# Designing a minibinder against a bacterial cytotoxin

Target, a bacterial cytotoxin or one domain of it: MQVRDRVKKTLRLLADNPHHPSLRMKKMEGTADIWEVWVSMDMRITFQIRSDVLVLRKVGKHDILKNP

Starting binder: EKPPFILRIKSENAEEEAEELIERLKKEGIPDARKIPKDLWDDGDDDDDDDEEEVGVLIVVPKSKIDKVIDIVIDFLLDEEGIDD

Predicted starting complex, target first:
């Protein structure tokens, strides 16, 4: 329940503005074009940006950063 | 204005999951979702796996229904990663 609520809030912020500072958006090292945002201390969402369109990929803990 | 977004579904049953997503969106009053060719959203340097399919679903979201869309999409994101387990 709480994880779901946090992910939902993060997705709402992404939909409003992916550059919102609370998202802490950064490009993932070693990837061509994959970005991450914070959901919580140990949870992230990964996505790509294509011609101003977000491509949502994964949500999960630190381990998804190995296979984003 | 809200641009559309794409949900990438990657699983052994990605086509079925994409169709399920589109159907759920339609039932909830979001009929503007469709599968799109991989070439439009994928750079093709994906050298991971594998046996899994990838399907992109383009979703055009009315501003008034963004919360509903999020509620639906989240099930597919969390189930893929097993986070609700």
């Amino acid at each position: 329940m709480q994880v779901r609520d946090r992910v939902k809030k993060t997705l709402r912020l992404l939909a409003d503005n992916p550059h919102h500072p609370s998202l802490r958006m950064k490009k993932m090292e070693g990837t061509a074009d994959i970005w991450e945002v914070w959901v919580s201390m140990d949870m992230r969402i990964t996505f790509q940006i294509r011609s101003d369109v977000l491509v949502l990929r994964k949500v999960g803990k630190h381990d998804i950063l190995k296979n984003p | 204005e809200k641009p559309p977004f794409i949900l990438r579904i990657k699983s052994e049953n990605a086509e079925e999951e994409a169709e399920e997503l589109i159907e759920r969106l339609k039932k909830e009053g979001i009929p503007d979702a469709r599968k799109i060719p991989k070439d439009l959203w994928d750079d093709g340097d994906d050298d991971d796996d594998d046996d899994e399919e990838e399907v992109g679903v383009l979703i055009v979201v009315p501003k008034s229904k963004i919360d509903k869309v999020i509620d639906i999409v989240i099930d597919f994101l969390l189930d893929e990663e097993g986070i609700d387990d």

All structures and binding outcomes here come from computation, and none is a measurement.

## Trial 1: P4K/F5M

With P4K/F5M in place, the binder is predicted to roughly match the starting design. On the binder's first strand, Lys4 rests against the target's Val53, which proline only grazed, while Met5 loosens the hold Phe5 had on the target's Leu54 and Leu56. The binder's Lys2 also lets go of target residues Ala15 and Asp16. The starting design remains the current lead.

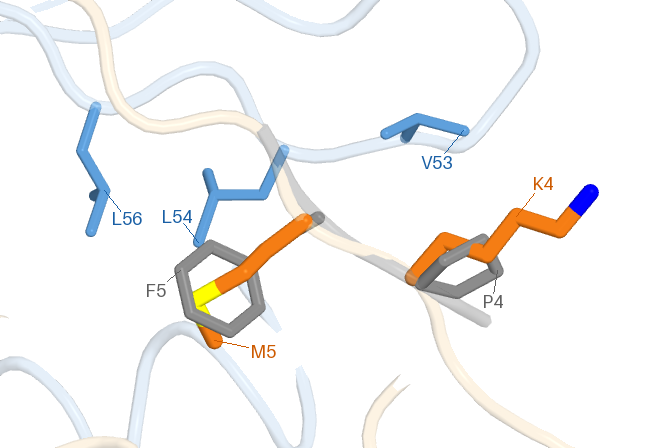
P4K/F5M beside the target's Val53, Leu54 and Leu56, with old side chains in gray, new ones in orange and target residues in blue. Dashes in these pictures mark polar contacts in a single prediction; the description keeps to bonds found in a majority of the models.

## Trial 2: I70V/D85N

I70V/D85N is neutral for predicted binding, and the current lead stands. In the binder's second helix, Ile70 lies against the target's Lys8, Leu11 and Arg12. The shorter valine keeps the first two but misses Arg12, apparently at little cost. The binder's last residue, 85, makes no lasting contact as either aspartate or asparagine.

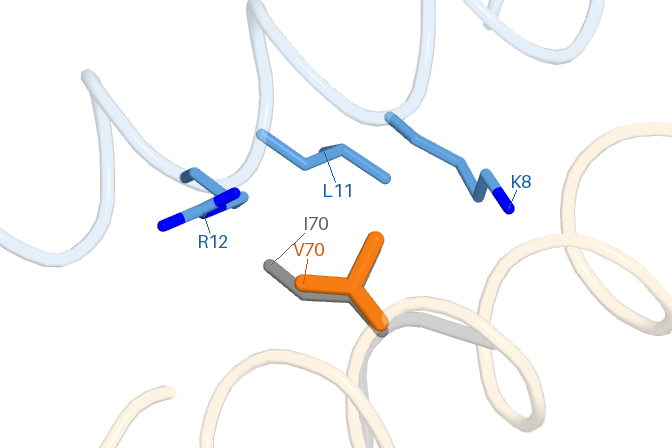
I70V with the target's Lys8, Leu11 and Arg12.

## Trial 3: W41Y/I74W/L78Q

What W41Y/I74W/L78Q does to predicted binding is weaken it sharply, so the set is dropped. No reliable bound arrangement emerges, leaving only the old contacts to reason from. The binder's loop residue Trp41 covered the target's Val55, Ile74 nestled among target residues Arg4, Val7, Lys8 and Leu11, and Leu78 leaned on Arg4. Altering these hydrophobic contacts together may be too disruptive, but no single substitution can be blamed.

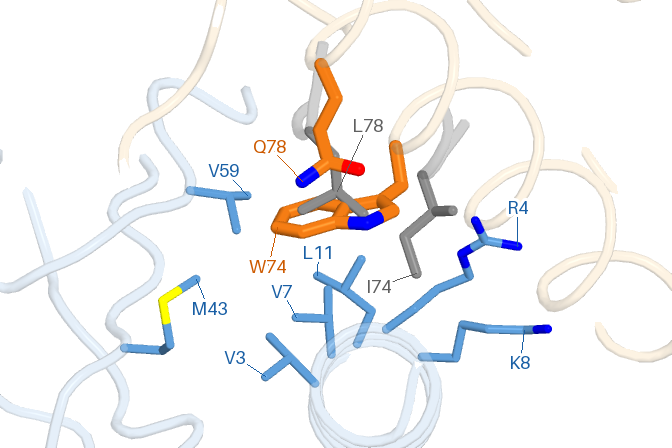
I74W and L78Q near target residues including Arg4, Val7, Lys8 and Leu11.

## Trial 4: D75S

Introduced into the binder, D75S gives a predicted affinity that is about conserved, and it is not kept. Asp75, on the second helix, forms a salt bridge with the target's Arg4, and serine replaces this with a hydrogen bond. A neutral polar partner seems to be enough here.

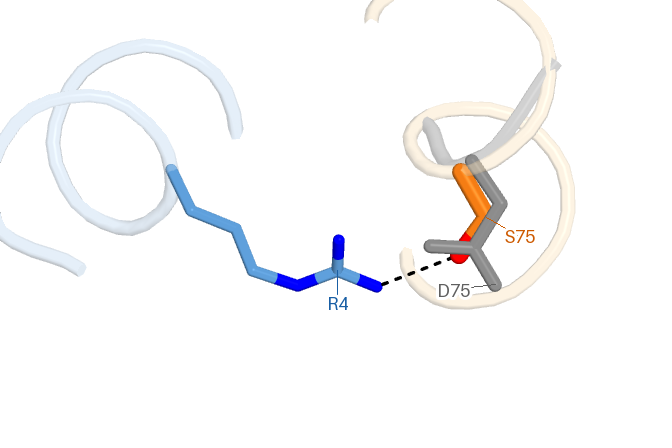
D75S and the target's Arg4.

## Trial 5: P4K

In this model, P4K alone appears to leave the binder no better or worse at binding the target. Lys4 again settles on the target's Val53, and the binder's Lys2 again loses the target's Ala15 and Asp16, so those shifts do not require F5M. The gain and losses may offset each other, or all may be minor. The current lead is unchanged.

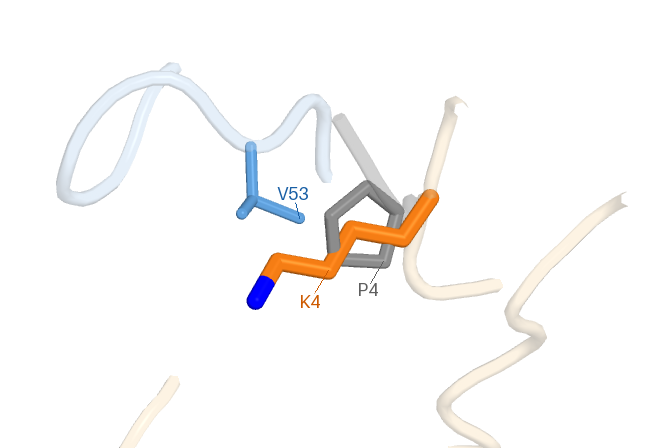
P4K next to the target's Val53.

## Trial 6: K2P/D46E/I66V

The binder with K2P/D46E/I66V should, by prediction, bind about as avidly as the current lead, which stays. Proline gives up Lys2's salt bridge to the target's Asp16 and its hydrogen bond to the backbone of Ala15. On the second helix, Val66 falls short of Ala15, which isoleucine reached. Binder loop position 46 has no stable contact either way. This patch of the target appears dispensable.

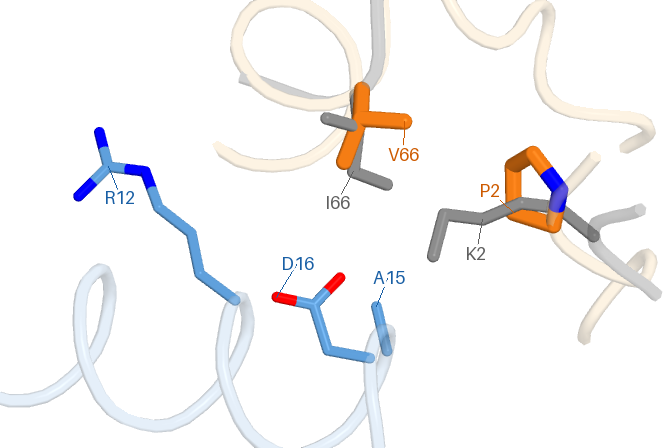
K2P and I66V near the target's Arg12, Ala15 and Asp16.

## Trial 7: V73I/I74W/E80W

With V73I/I74W/E80W in place, the binder is predicted to underperform the current lead, and the set is discarded. All three sit on the second helix. Ile73 now brushes the target's Leu56, and Trp80 finds its Val7 and Val59. Trp74, however, keeps only target residues Arg4 and Val7, losing Lys8 and Leu11. I74W also featured in the earlier loss, which suggests that the large ring fits poorly, though neither trial isolates it.

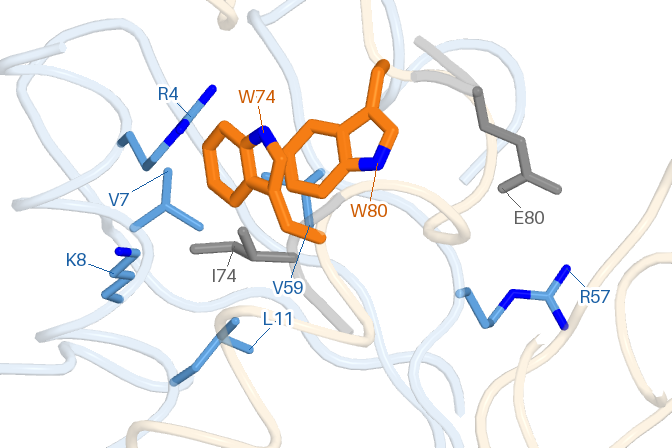
I74W and E80W among target residues including Arg4, Val7, Leu11 and Val59.

## Trial 8: I70Y/D71E

I70Y/D71E is computed to be neutral for binding and is not adopted. Tyr70 covers the target's Lys8, Leu11 and Arg12 as isoleucine did, so this helix position has room for a ring. Glu71 keeps its charge, yet loses Asp71's salt bridge to the target's Lys8 and the backbone hydrogen bond with Arg4. Either that loss is cheap or something else compensates.

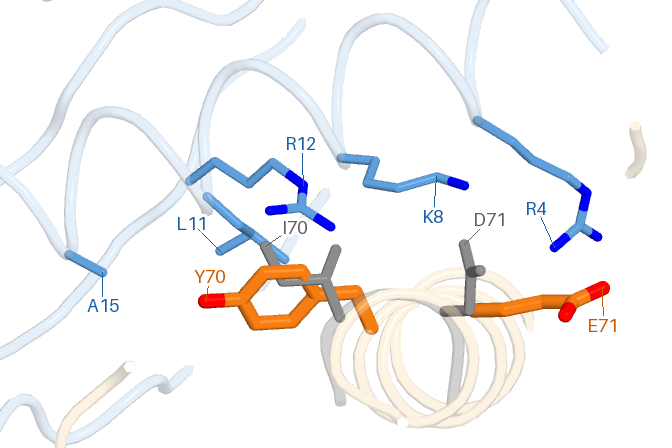
I70Y and D71E facing the target's Arg4, Lys8, Leu11 and Arg12.

## Trial 9: K2H/D67N/D84W

What K2H/D67N/D84W does to predicted binding is leave it about as is, so the current lead holds. His2 only skims the target's Ala15 and Asp16. On the second helix, Asn67 turns a salt bridge with the target's Arg12 into a hydrogen bond, while Trp84 in the binder's tail makes a new contact with the target's Arg4. Weaker electrostatics may be balanced by added surface contact.

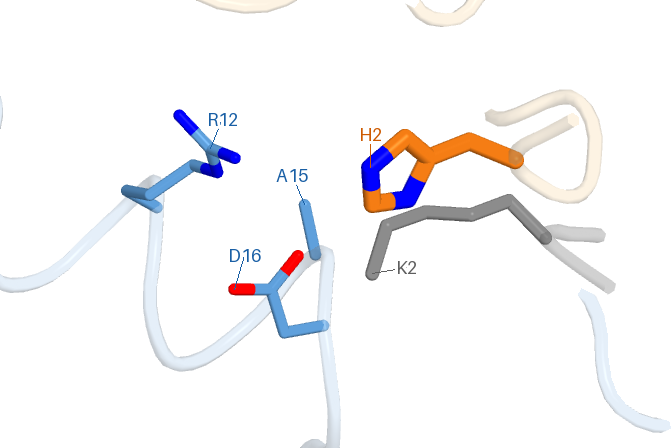
K2H near the target's Arg12, Ala15 and Asp16.

## Trial 10: D75N/E80K/E81R

Introduced into the second helix, D75N/E80K/E81R gives a modelled affinity that is essentially conserved, and it is not carried forward. Asn75 trades its salt bridge for hydrogen bonds to the target's Arg4 and Lys8, and the binder's Asp79 pairs with Arg4 instead. Lys80 and Arg81 lose the glutamates' contacts with the target's Arg57 and Lys58. Like charges might explain that retreat, but it carries no evident net penalty.

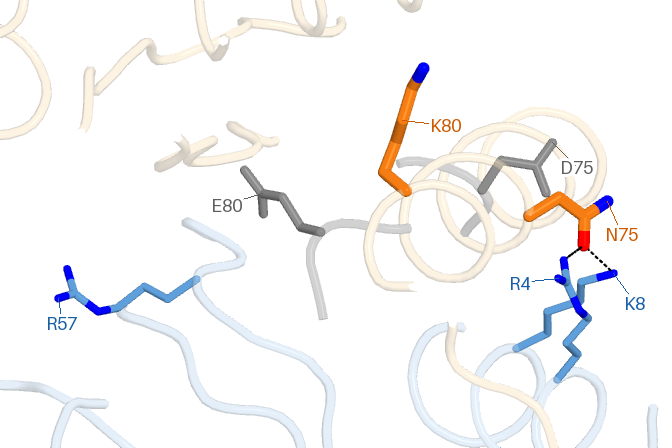
D75N and E80K with the target's Arg4, Lys8 and Arg57.

## Trial 11: P3F/G44D/D85N

In this model, P3F/G44D/D85N appears to leave the binder better at binding the target, and it becomes the current lead. On the first strand, Pro3 only grazed the target's Asp52, whereas Phe3 lies against its Ala15, a site Lys2 now releases. The binder's Asn85 lightly touches the target's Met1 and Arg4, and loop position 44 still has no lasting contact. These modest changes do not reveal which substitution is responsible.

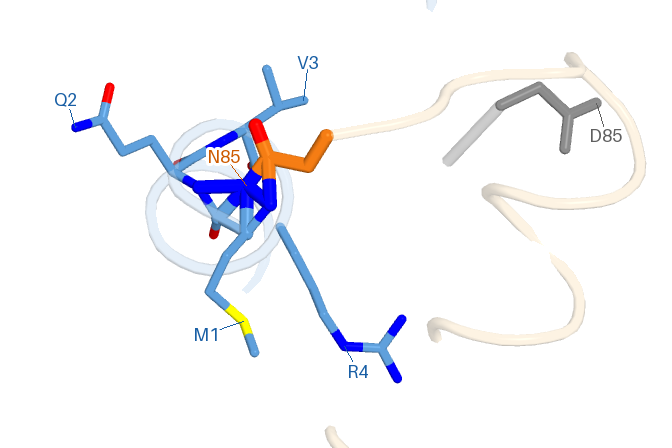
D85N near target residues Met1 to Arg4, with the old binder laid onto the new pose.

## Trial 12: F3Q

The binder with F3Q is expected to bind about as avidly as the current lead, so Phe3 stays. Glutamine swaps the ring's nonpolar contact with the target's Ala15 for a hydrogen bond to that residue's backbone. The previous gain therefore does not seem to require an aromatic side chain here.

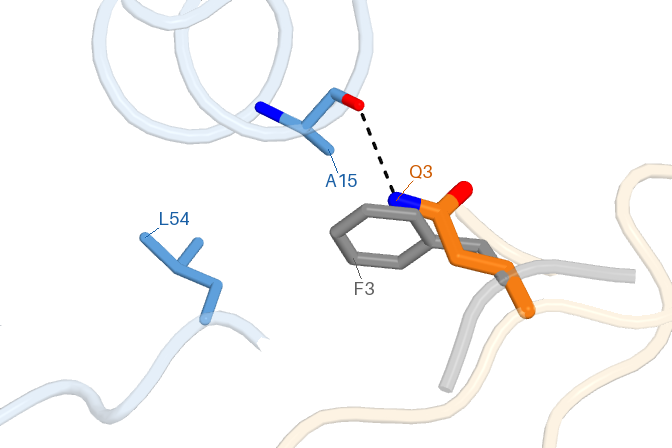
F3Q with the target's Ala15 and Leu54.

## Trial 13: I70M

With I70M in place, the binder is predicted to outbind the current lead, and it takes over. Methionine meets the same target residues as isoleucine: Lys8, Leu11 and Arg12. The differences lie elsewhere. Binder Asp67 gains a salt bridge to target Lys8, Ile74 regains target Leu11, and Glu81 reaches target Ile64, although other contacts lapse, including binder Asp43's salt bridge to target Arg50. A flexible, unbranched side chain may let the helix seat more comfortably.

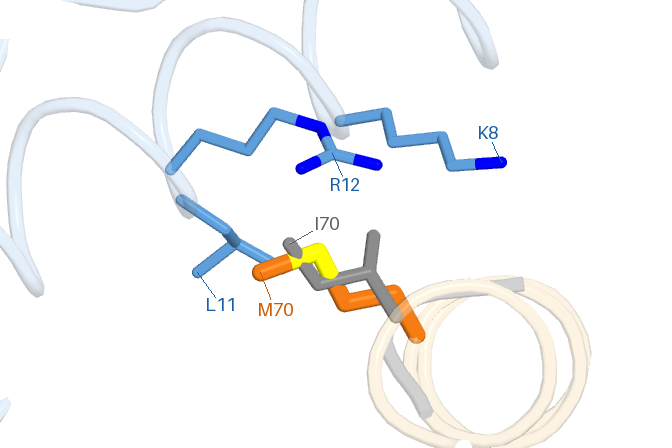
I70M against the target's Lys8, Leu11 and Arg12.

## Trial 14: R8E/D67N/E81Q

R8E/D67N/E81Q is strongly unfavorable for predicted binding and is rejected. On the first strand, Glu8 keeps its backbone pairing with the target's Leu56 and replaces a like-charge encounter with Arg57 by a salt bridge. The second helix fares differently: Asn67 loses salt bridges to the target's Lys8 and Arg12, Gln81 leaves its Ile64, and Met70 slips off Lys8 and Arg12.

A loosened helix could outweigh the new charge pair. D67N was tolerated in trial 9, but Asp67 had not yet engaged Lys8, and the companion substitutions differed, so its share of the loss is uncertain.

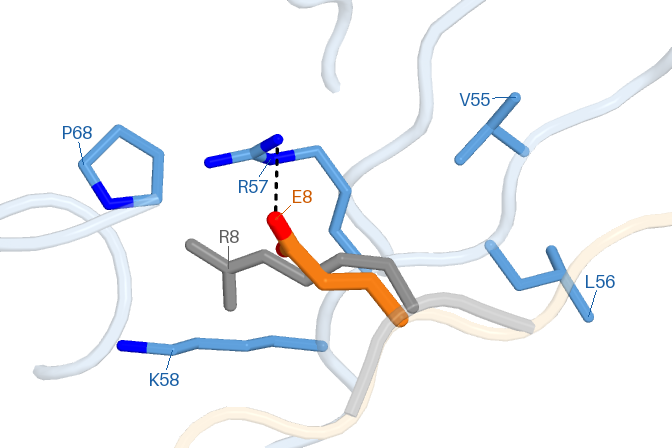
R8E beside the target's Val55, Leu56, Arg57 and Lys58.

## Trial 15: F5I/L77A/E81D

What F5I/L77A/E81D does to modelled binding is weaken it, so the current lead stays. Ile5 loses phenylalanine's contact with the target's Leu56 and only grazes Val53 and Leu54. Ala77 touches the target's Leu56 and Val59 and forms a backbone hydrogen bond with Val59, while the shorter Asp81 no longer reaches Ile64. Binder Asp67 also loses its salt bridge to target Lys8. Trimming side chains plausibly costs more than the new contacts return.

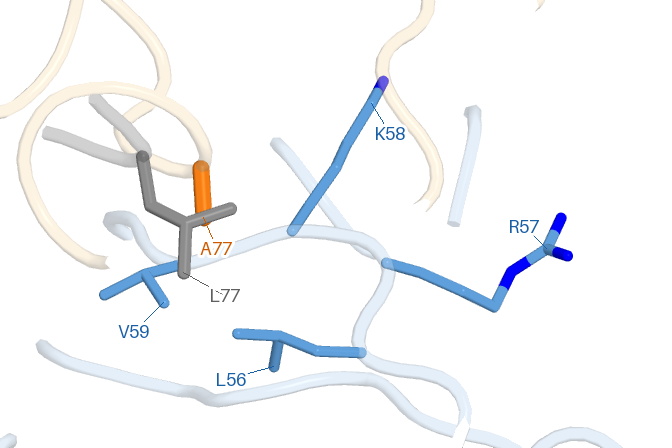
L77A alongside target residues Leu56 to Val59.

## Trial 16: L7V/D49W

Introduced into the binder, L7V/D49W gives a predicted affinity that is improved, making this the current lead. Val7, on the first strand, has less contact with the target's Leu56 than leucine did, and loop position 49 makes no stable contact before or after. Meanwhile the binder's Leu77, Leu78 and Asp71 gain contacts with the target's Leu56, Val59 and Arg4, respectively. The smaller valine may make room for the helix, but neither substitution is tested alone.

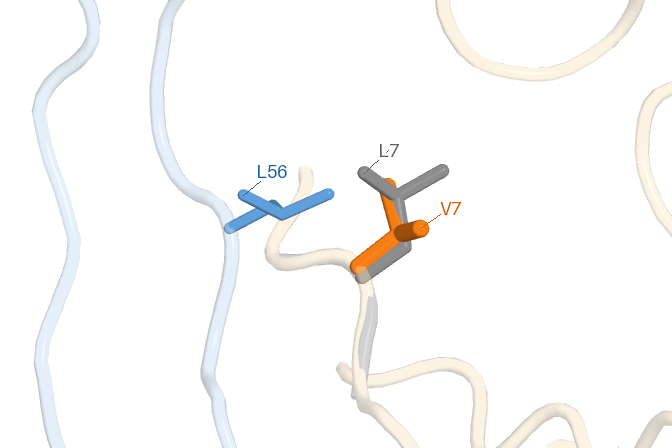
L7V and the target's Leu56.

## Trial 17: P4K/M70V

In this model, P4K/M70V appears to leave the binder much worse at binding the target, and the pair is dropped. Lys4 rests on the target's Val53 as in earlier trials, and Val70 touches its Lys8 and Leu11 just as Met70 does. Around position 70, though, binder Asp67 loses its salt bridge to target Lys8, Asp71 comes off target Arg4, and Ile74 off target Leu11.

This partly reverses the gains seen with I70M, which points toward the loss of methionine. Still, Lys4 and Val70 were each tolerated in the starting design, so the effect seems to depend on context or on their combination.

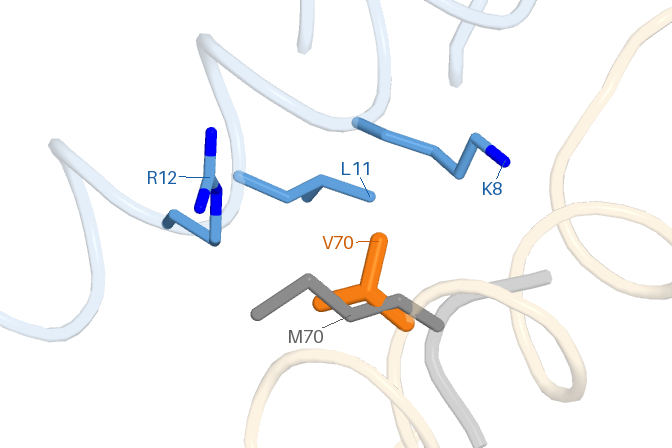
M70V with the target's Lys8, Leu11 and Arg12.

## Trial 18: F5M

The binder with F5M is expected to bind about as avidly as the current lead, so Phe5 is retained. Methionine preserves the first strand's contact with the target's Leu56, and the binder's Pro4 settles against target Val53. A long nonpolar side chain seems able to stand in for the ring.

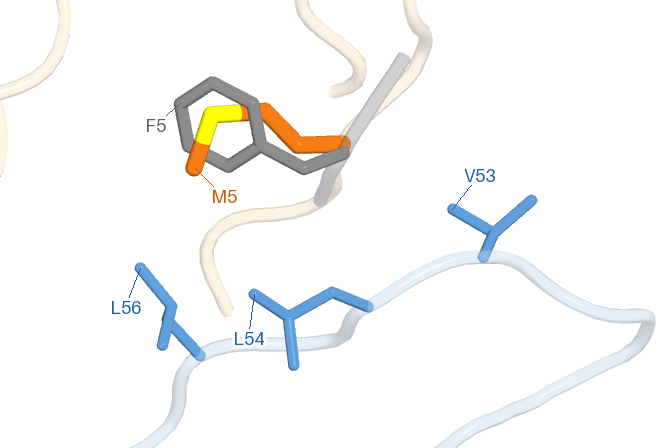
F5M beside the target's Val53, Leu54 and Leu56.

## The final design

The best design comes from trial 16 and carries P3F/L7V/G44D/D49W/I70M/D85N. It is predicted to bind far better than the starting design, with a confidently modelled interface.

Final binder: EKFPFIVRIKSENAEEEAEELIERLKKEGIPDARKIPKDLWDDDDDDDWDDEEEVGVLIVVPKSKIDKVMDIVIDFLLDEEGIDN

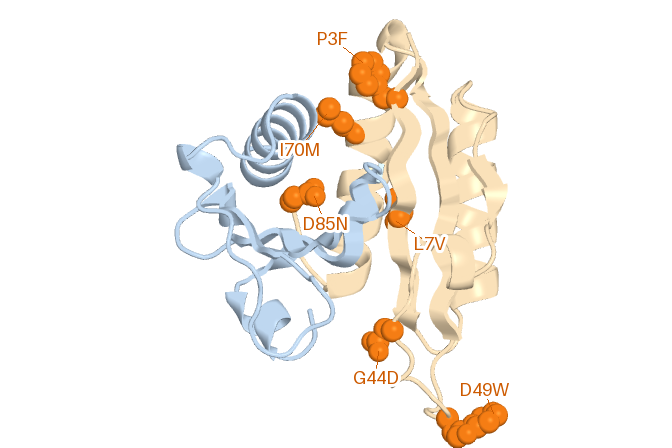
The final complex, with the target in pale blue, the binder in pale orange and side chains that differ from the start as orange spheres.

## What this target wants from a binder

The predictions favor a binder that pairs a strand with one of the target's strands and lays a helix against its first helix. On the binder's strand, residues 6 and 8 make backbone hydrogen bonds to the target's Leu54 and Leu56, with Ile6 covering Val53 and Val55. Phenylalanine or methionine suits position 5, next to the target's Leu56. From a binder loop, Trp41 and Asp43 meet the target's Val55 and Arg50.

On the binder's helix, the predictions favor methionine at 70, the only substitution to improve modelled binding by itself, and isoleucine at 74, both against the target's Lys8 and Leu11. Leu77 and Leu78 cover the target's Val59, and Glu81 reaches its Lys58 and Ile64. Aspartates at binder positions 67, 71 and 75 complement the target's Arg4, Lys8 and Arg12, although 75 tolerates a neutral polar residue and the contacts of binder residues 2 and 66 appear optional.

The predictions disfavor combinations that put tryptophan at binder position 74, shorten 5, 77 and 81 together, or break the salt bridge between binder Asp67 and target Lys8 once it has formed. These warnings come from grouped substitutions, but they share a lesson: a new local contact is unlikely to help if the helix loses its fit.